The target is HicB-like antitoxin of toxin-antitoxin system domain-containing protein.

Target sequence: MRYAIVIEKSESNFSAYVPDLPGCIATGATVAEVESEIREAIAFHLEGMREDGMPPPMPQSQVEYVDIAA

Starting antibody Fv, with heavy chain (HC) and light chain (LC) each numbered sequentially: VH: EVQLVESGAEVKKPGSSVKVSCKASGGTFIRYYISWVRQAPGQGLEWMGRINAGNGETRYAQKFQGRVTITADESTSTAYMELSSLRSEDTAVYYCARLGPPDDGGGMAYWGQGTTVTVSS VL: QSALTQPASVSGSLGQSVTISCTGTSSEIGDLGSVSWYQQHPGKAPNLMIYDSTRPSGVSNRFSGSKSGNTASLTISGLQAEDEADYYCSSSNEELGRVFGGGTKLTVL

This is the structural model for those sequences.
């Protein structure tokens, strides 16, 4: 199962969120660290949903880059 | 290894409130569900509610709606359960519990030692 | 109170097998429900034994979980003295939240 993530840079670190899993977030000092952290966060988020008796949402989001003329 | 250590025993009067703490160590606290389960003397287990410590979202058992508040403080890796308007039937052992590793399937794998709360006049 | 029904007690002899049942609604136990089982010795915190049919690391393979219809079952084979304890099933109820069965006292004869 494959979820899209979005990584954002801030002044001091990186953060990630999962469009198809509201409230599933992670932070890290580098992009590689935040990728590792969000992978773990997704696993725990899905486990919590099962504990609540909720089926995991199907991944439906796709991330695209769009070129904008300068 | 994950360990959950609860605050000490409490003796309370009817009508007062109690706040039990649950300090987690080992593993990342912020992404885990912390649940509270109580057990009156000679009785079964009763789920009170849980917090998703990663985002602060709570869910409470209908029986305790309006009387229970579950919070978490990520800076100290501590969850709290506060029960207000105490009655004698609230006398119980109060446990905190946390979900196990996701690859173990699920369920509350880690439990605190329990906090005895006695409500008497 | 509990929406899940368990027998109050069961007993078995050393070396035998016992099964503890847990009956609920189709949403609690049926095809979509997930049932967990907890063992509790006197004066101790509960201990997770089974999640559906999955056994957590460190739990003896003598413990197994299954379900059929709206009934989940915990089976303990090769019964040992230390298996004498209270056993609780648990599942989610959309209205009530997480619920526990009333518990089953297992006596080893």
């Amino acid at each position: 199962m494959r979820y899209a993530i979005v990584i954002e840079k801030s002044e001091s670190n990186f953060s990630a969120y999962v469009p198809d899993l509201p409230g599933c977030i992670a932070t890290g000092a580098t992009v590689a660290e935040v990728e590792s952290e969000i992978r773990e966060a997704i696993a725990f988020h899905l486990e919590g949903m099962r504990e609540d008796g909720m089926p995991p949402p199907m991944p439906q989001s796709q991330v695209e880059y769009v070129d904008i003329a300068a | 290894e994950v360990q959950l250590v609860e605050s000490g025993a409490e003796v309370k009067k009817p009508g007062s409130s109690v706040k039990v703490s649950c300090k987690a160590s080992g593993g990342t606290f912020i992404r885990y569900y912390i649940s509270w389960v109580r057990q009156a003397p000679g009785q079964g287990l009763e789920w009170m509610g849980r917090i998703n410590a990663g985002n602060g979202e709570t869910r409470y058992a209908q029986k305790f709606q309006g009387r229970v508040t579950i919070t978490a403080d990520e800076s100290t890796s501590t969850a709290y359960m506060e029960l207000s308007s105490l009655r004698s039937e609230d006398t119980a052992v109060y446990y905190c519990a946390r979900l196990g590793p996701p690859d173990d399937g699920g369920g509350m794998a880690y439990w605190g030692q329990g906090t005895t709360v006695t409500v008497s006049s | 109170q509990s929406a899940l029904t368990q027998p109050a007690s069961v007993s078995g002899s050393l070396g035998q097998s016992v099964t503890i049942s847990c009956t609920g609604t189709s949403s609690e136990i049926g095809d979509l429900g997930s049932v967990s089982w907890y063992q509790q010795h006197p004066g101790k915190a509960p201990n997770l034994m089974i999640y559906d049919s999955t056994r957590p690391s460190g739990v003896s393979n003598r413990f197994s979980g299954s379900k059929s219809g709206n009934t989940a079952s915990l089976t303990i084979s090769g019964l040992q003295a230390e298996d004498e304890a209270d056993y609780y099933c648990s599942s989610s109820n959309e209205e009530l939240g997480r619920v526990f069965g009333g518990g089953t006292k297992l006596t080893v004869l």

All structures and binding effects here come from computation, not measurement.

Step 1 pairs HC L99S in CDR-H3 with LC S92Y in CDR-L3, and is predicted to bind more weakly than the start. HC Leu99 rests against target Glu47 and Glu51, while LC Ser92 hydrogen-bonds to the backbone of target Glu51 and Gly53. The variant cannot be placed reliably on the target. Losing leucine's packing or crowding in a tyrosine could each be responsible. The start remains the running best.

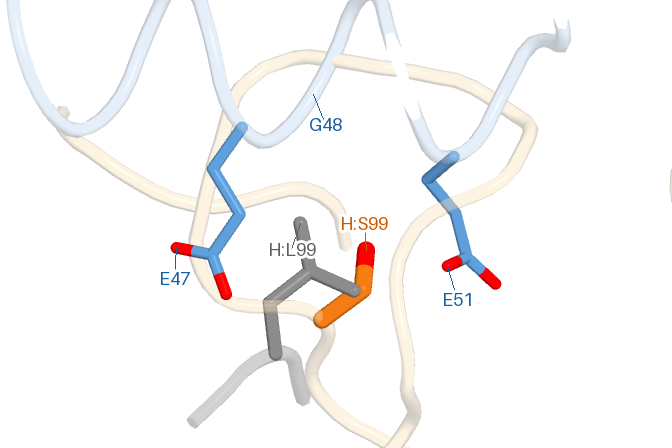
HC L99S overlaid on the earlier pose, with the old side chain gray, the new one orange, and target Glu47, Gly48 and Glu51 blue. The close-ups each come from a single predicted structure, whose polar contacts are dashed; the text follows the consensus of the predictions, so the two can differ.

Step 2, HC G105W in CDR-H3, comes out behind in the prediction. The glycine only grazes target Arg50, and the tryptophan version has no dependable binding geometry. There may be no room for an indole, or the loop may need glycine's flexibility.

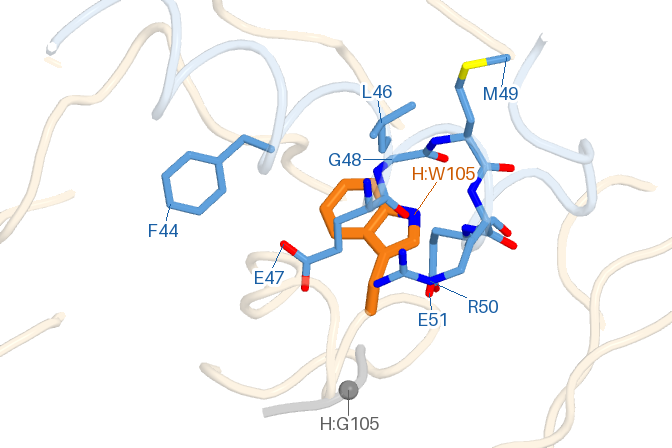
HC G105W on the earlier pose, near target Phe44, Glu47 and Arg50.

Step 3 makes HC N52Y in CDR-H2, which is predicted to strengthen binding greatly. Where the asparagine hardly reaches target His45, the tyrosine packs against target His45 and Gly23 and hydrogen-bonds to the Gly23 backbone. Its longer, hydroxyl-tipped side chain seems suited to spanning the target's helix and neighboring loop, although the binder also shifts position, so the gain may not all be local. This becomes the running best.

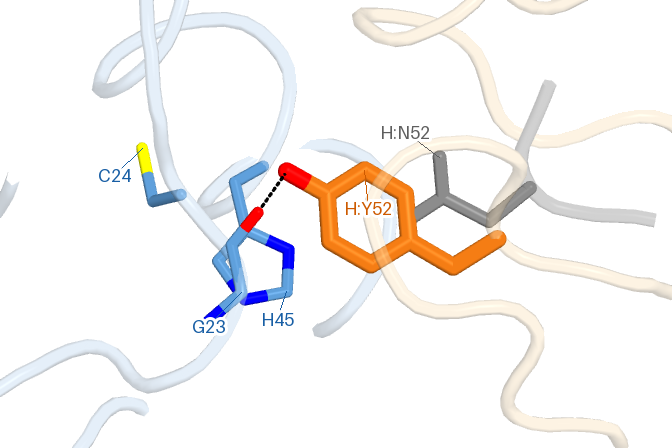
HC N52Y beside target Gly23, Cys24 and His45.

In step 4, HC G107Y in CDR-H3 is predicted to weaken binding sharply. The glycine makes only glancing contact with target Glu47 and Glu51, and no trustworthy pose emerges with tyrosine. As at HC position 105, sparse contact need not mean free space for a ring.

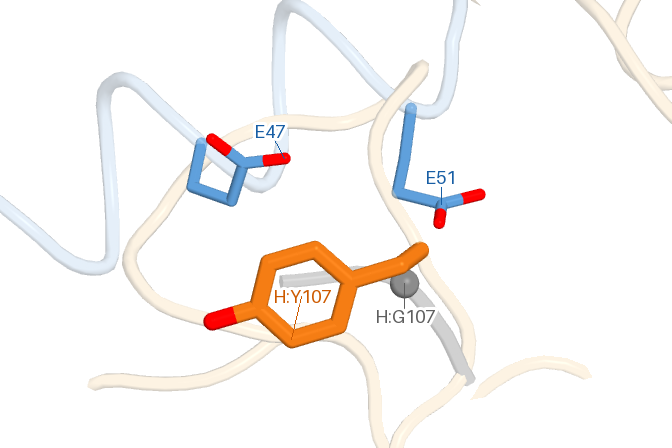
HC G107Y on the earlier pose, with target Glu47 and Glu51.

Step 5, HC R31F in CDR-H1, comes out ahead in the prediction. The arginine forms salt bridges with target Glu37 and Glu40, bonds to the Glu37 backbone, and packs against target Glu40, Ala41 and Phe44. Phenylalanine gives up the polar interactions but keeps that packing and extends it to target Ala26 and Glu37. Exposed salt bridges often contribute little because water competes for them, so covering the alanines and Phe44 with a flat ring is plausibly the better trade. The mutation is carried forward.

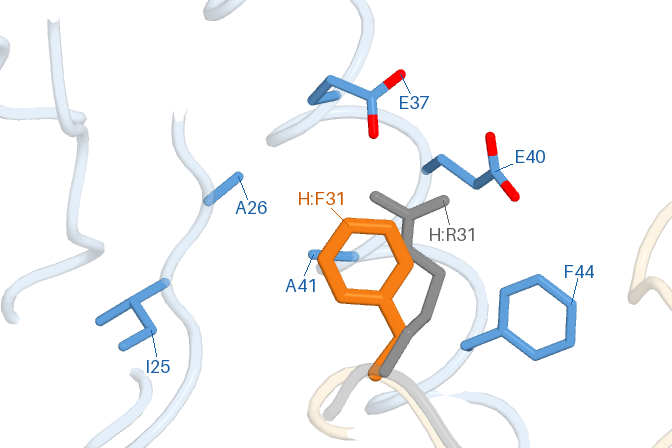
HC R31F among target Ala26, Glu37, Glu40, Ala41 and Phe44.

With LC E94T in CDR-L3, step 6 leaves predicted binding about the same. The glutamate lies against target Met54 and shares a backbone-to-backbone hydrogen bond with target Gly53, whereas threonine just brushes target Asp52 and Gly53. The lost contacts apparently add little. The running best keeps its glutamate.

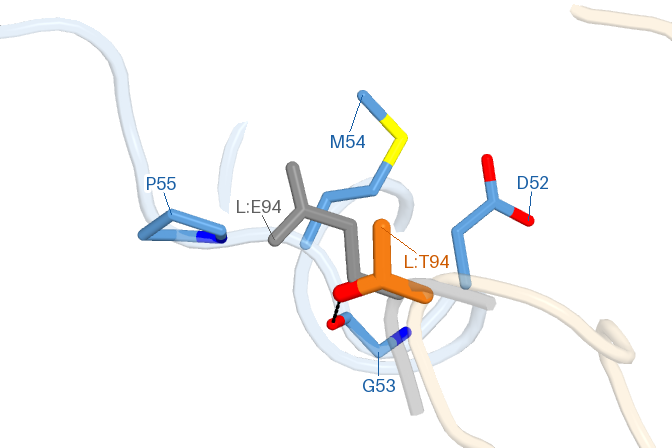
LC E94T next to target Asp52, Gly53 and Met54.

Step 7 combines HC I30W in CDR-H1 with LC S92T, and the pair is predicted to diminish binding substantially. Tryptophan retains isoleucine's contact with target Ile25 and adds Ala26. Threonine touches target Asp52 and Gly53 but lacks the bonds that serine, in the current pose, makes to the backbone of target Arg50 and Glu51.

Nearby, HC Phe31 loses target Ala26, HC Tyr32 loses target Phe44, and HC Tyr33 trades its bond to target His45 for contacts with Glu51 and Asp52. A disturbed CDR-H1 or the missing LC bonds could explain the drop, and neither mutation is kept.

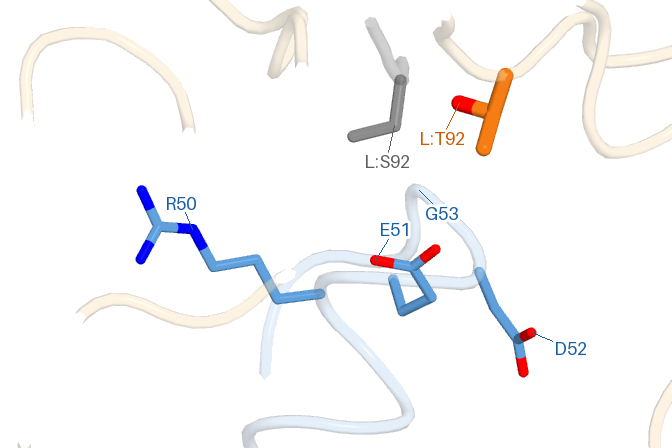
LC S92T with target Arg50, Glu51, Asp52 and Gly53.

The step 8 variant, HC F31V, is predicted to bind much more weakly. Valine still reaches target Ala41 and Phe44, but not Ala26, Glu37 or Glu40. Its neighbors suffer too: HC Ile30 leaves target Ile25, HC Tyr32 leaves target Phe44, and HC Tyr33 loses its bond to target His45. The position seems to need reach, which both arginine and phenylalanine have, more than hydrophobicity alone.

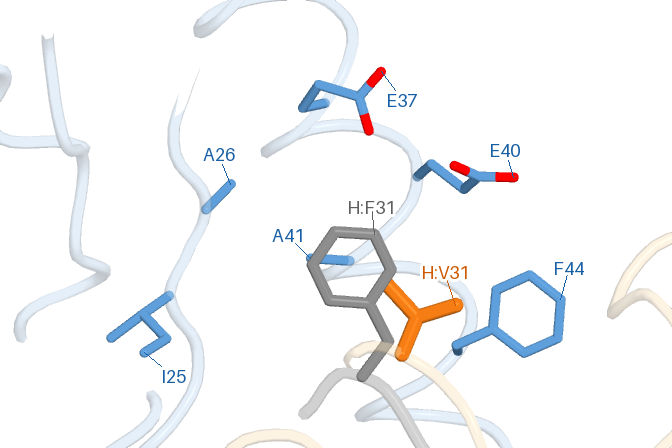
HC F31V facing target Ala26, Glu37, Glu40, Ala41 and Phe44.

Step 9 makes the framework mutation LC Y51F and comes out roughly level in the prediction. Removing the hydroxyl removes hydrogen bonds to target Glu47 and Glu51, while the ring stays against target Arg50. Those bonds may only just repay the cost of stripping water from the groups involved. The running best is unchanged.

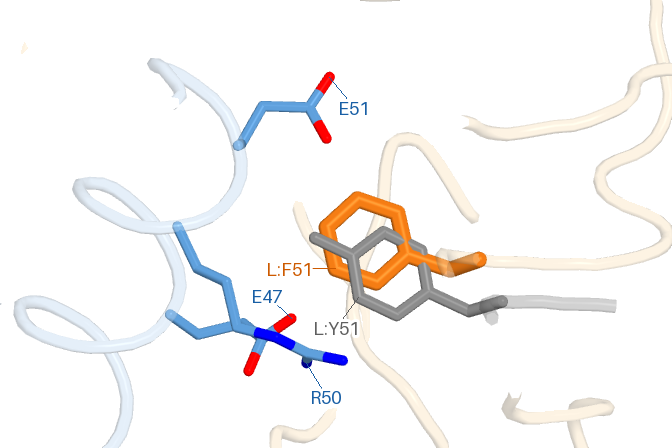
LC Y51F alongside target Glu47, Arg50 and Glu51.

In step 10, HC R50Y in CDR-H2 and HC M108T in CDR-H3 together come out far behind in the prediction. HC Arg50 forms a salt bridge with target Asp52, and HC Met108 scarcely meets target Glu51. The variant's placement is too uncertain to read new contacts from. Losing the charge pair is a natural suspect, but the methionine may also support the loop.

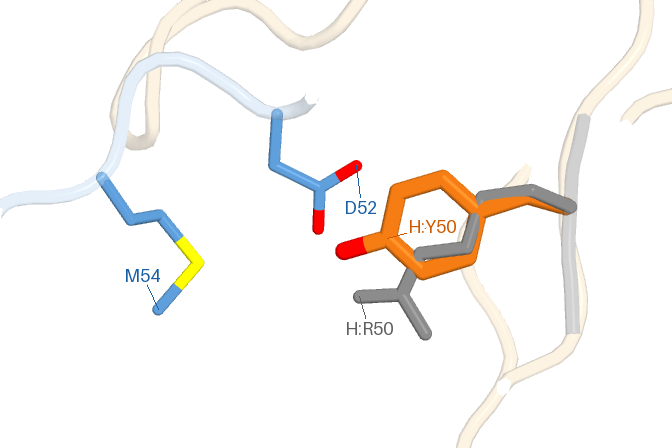
HC R50Y on the earlier pose, near target Asp52 and Met54.

Step 11 joins LC Y51H to LC N93L in CDR-L3, and is predicted to boost binding. Histidine hydrogen-bonds to target Glu47 and Arg50, where tyrosine bonds to Glu47 and Glu51. LC Asn93 only skims target Asp52 and Gly53, and its leucine replacement makes no lasting contact. Target Arg50 also gains hydrogen bonds with the HC Gly105 backbone and, through its own backbone, with LC Ser34.

A smaller ring that can both donate and accept hydrogen bonds may let the binder close around that arginine, though the histidine's share cannot be separated from the leucine's. Both mutations enter the running best.

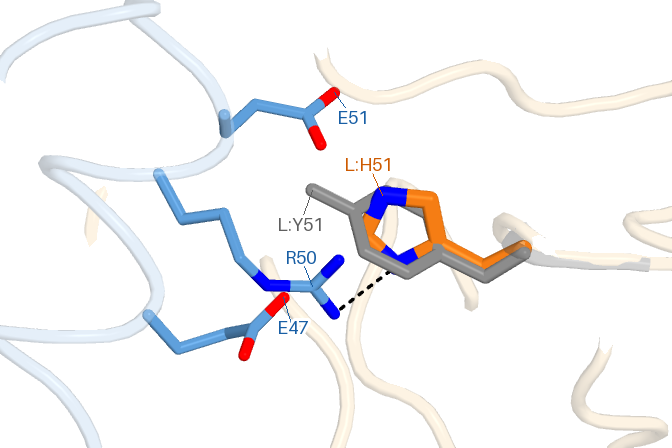
LC Y51H with target Glu47, Arg50 and Glu51.

Step 12, HC Y33R in CDR-H1, is predicted to weaken binding. The tyrosine hydrogen-bonds to target His45 and lies against His45 and Gly48. Arginine keeps the Gly48 contact, bonds to its backbone and forms a salt bridge with target Asp52, but abandons His45. HC Tyr52 picks up a bond to that histidine, while HC Phe31 loses target Glu37. The new charge pair apparently cannot make up for a well-seated ring.

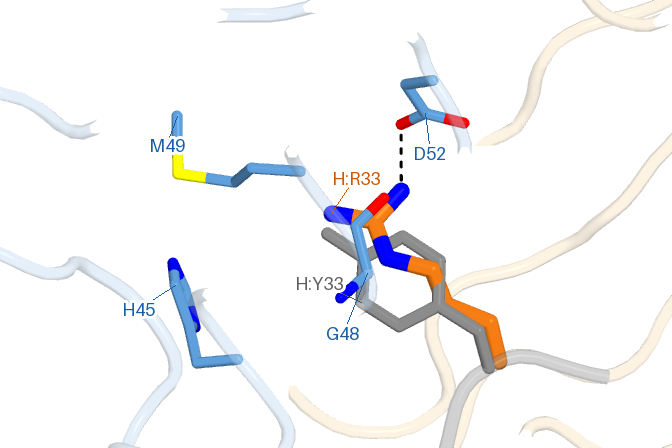
HC Y33R near target His45, Gly48 and Asp52.

Step 13 changes adjacent CDR-H2 residues, HC G54Y and HC N55G, giving a variant predicted to bind far more weakly. Tyrosine reaches target Ile25 from a position that otherwise just grazes target Gly23. Removing the asparagine costs a bond to the target Pro22 backbone and packing against Gly23. HC Ile30 loses target Ile25 and HC Phe31 loses target Glu37 and Glu40, although HC Tyr33 gains target Glu51 and Asp52. The new ring may displace CDR-H1, or the asparagine may be an important anchor.

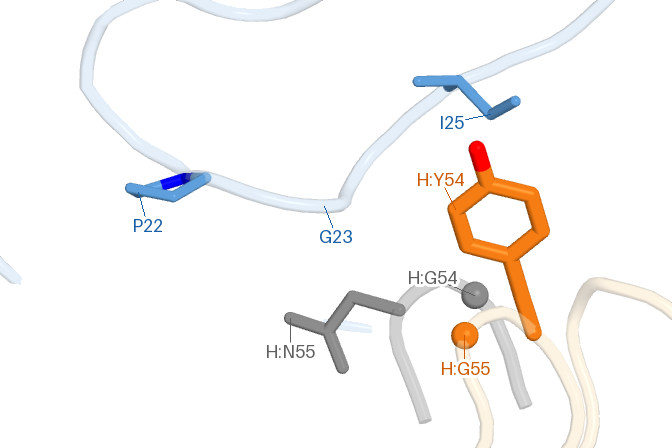
HC G54Y and HC N55G beside target Pro22, Gly23 and Ile25.

For step 14, HC Y33D is predicted to diminish binding severely, and the model finds no convincing arrangement of the complex. Aspartate has no ring to cover target His45 and Gly48, and it would bring negative charge near target Asp52. Both could plausibly hurt.

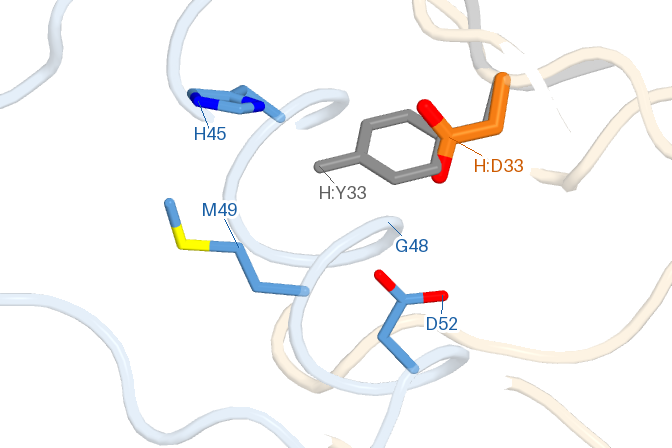
HC Y33D on the earlier pose, with target His45, Gly48 and Asp52.

Step 15 puts HC R98W and HC P102E into CDR-H3 and comes out well behind in the prediction. HC Arg98 has only marginal contact with target Phe44, while HC Pro102 nestles against target Ala43, Phe44 and Glu47. Without a reliable pose, explanations are tentative. Glutamate would replace a rigid, nonpolar ring with a charge beside target Glu47, and tryptophan could distort the base of the loop.

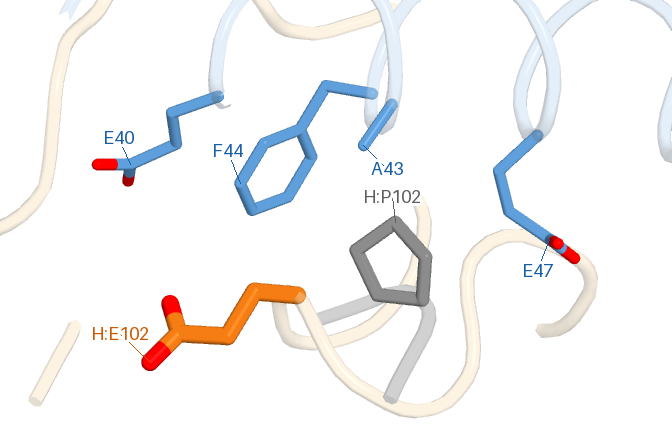
HC P102E on the earlier pose, facing target Ala43, Phe44 and Glu47.

In step 16, HC R98Q with HC G105D is predicted to weaken binding greatly. HC Arg98 is peripheral to the interface, but the HC Gly105 backbone now bonds to target Arg50. The variant settles into no clear position. Aspartate might look like a partner for that arginine, yet target Glu47 and Glu51 are close by, and any side chain here may strain the loop. That would fit step 2, though the glutamine could also contribute.

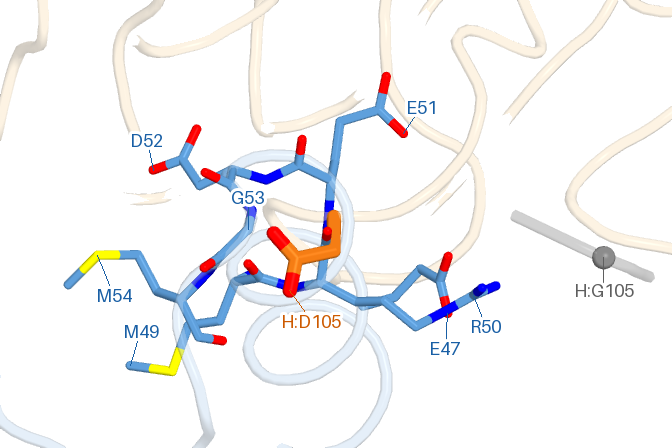
HC G105D on the earlier pose, among target Glu47, Arg50 and Glu51.

Step 17, HC Y33W, comes out behind in the prediction. Tryptophan covers target Gly48 and Met49 but loses tyrosine's packing and hydrogen bond with target His45. HC Tyr52 switches its bond from target Gly23 to His45, and HC Phe31 loses target Glu37, while LC His51 gains a bond to target Glu51. Aromatic character alone seems insufficient, perhaps because the larger ring unsettles its neighbors.

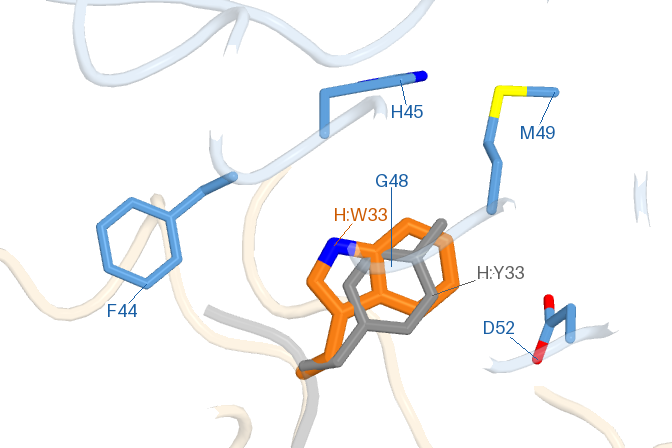
HC Y33W next to target His45, Gly48 and Met49.

With HC Y33A, the step 18 variant is predicted to bind much more weakly. Alanine leaves target His45 and barely reaches Gly48. HC Tyr52 moves off target Gly23 toward Gly48 and the Met49 backbone, as if filling the vacancy, and the HC Gly107 backbone gains a bond to target Glu47. These adjustments apparently cannot replace the missing ring, so HC Tyr33 stays.

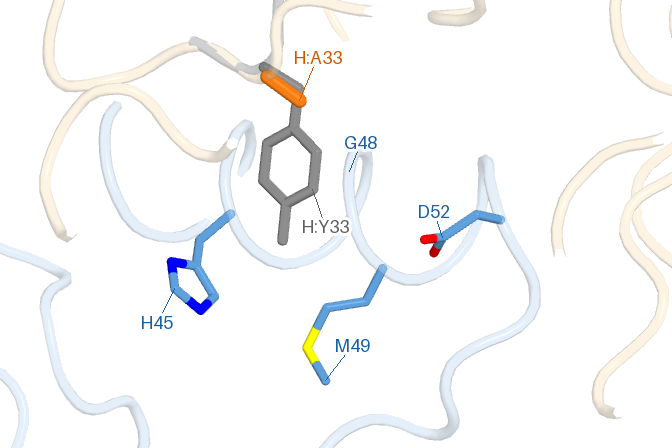
HC Y33A with target His45, Gly48 and Met49.

The best design overall is the one from step 11, carrying HC R31F, HC N52Y, LC Y51H and LC N93L. It is predicted to bind far more tightly than the start, and its interface is modelled with confidence.

Final sequence: VH: EVQLVESGAEVKKPGSSVKVSCKASGGTFIFYYISWVRQAPGQGLEWMGRIYAGNGETRYAQKFQGRVTITADESTSTAYMELSSLRSEDTAVYYCARLGPPDDGGGMAYWGQGTTVTVSS VL: QSALTQPASVSGSLGQSVTISCTGTSSEIGDLGSVSWYQQHPGKAPNLMIHDSTRPSGVSNRFSGSKSGNTASLTISGLQAEDEADYYCSSSLEELGRVFGGGTKLTVL

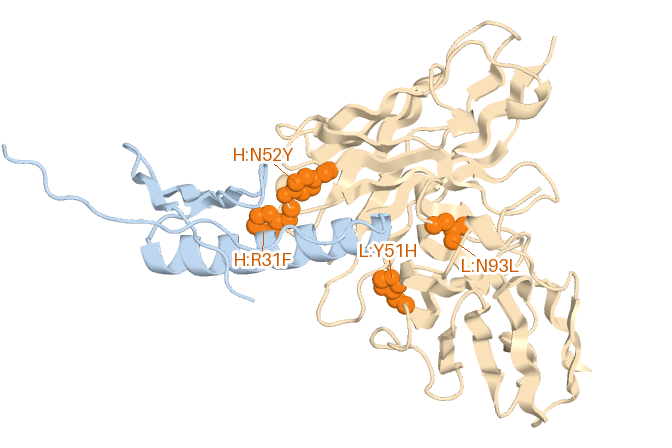
The whole final complex, with the target pale blue, the binder pale orange and side chains that differ from the start as orange spheres.

For this target, the predictions favor aromatic side chains of the appropriate size along the helix and its adjoining strand and loop. HC position 31 does best with phenylalanine, spread over target Ala26, Ala41, Phe44 and the nearby glutamates. HC position 52 favors tyrosine, linking target Gly23 and His45. HC position 33 prefers tyrosine against target His45 and Gly48, with arginine and tryptophan behind and the short alanine and aspartate far behind.

Toward the end of the helix, the favored design is more polar. LC His51, LC Ser34, LC Asp52 and the HC Gly105 backbone surround target Arg50, while LC Arg98 pairs with target Glu51 and HC Arg50 with target Asp52. HC Leu99 and Pro102 supply nonpolar packing around target Phe44 and Glu47, and HC Asn55 bonds to the target Pro22 backbone. These look worth keeping, though most are changed only in pairs or not at all.

The predictions argue against bulky rings at HC Gly105 or Gly107, against shortening HC positions 31 and 33, and, more tentatively, against adding acids opposite this already acidic helix. They also disfavor new contacts that come at the expense of CDR-H1's existing fit.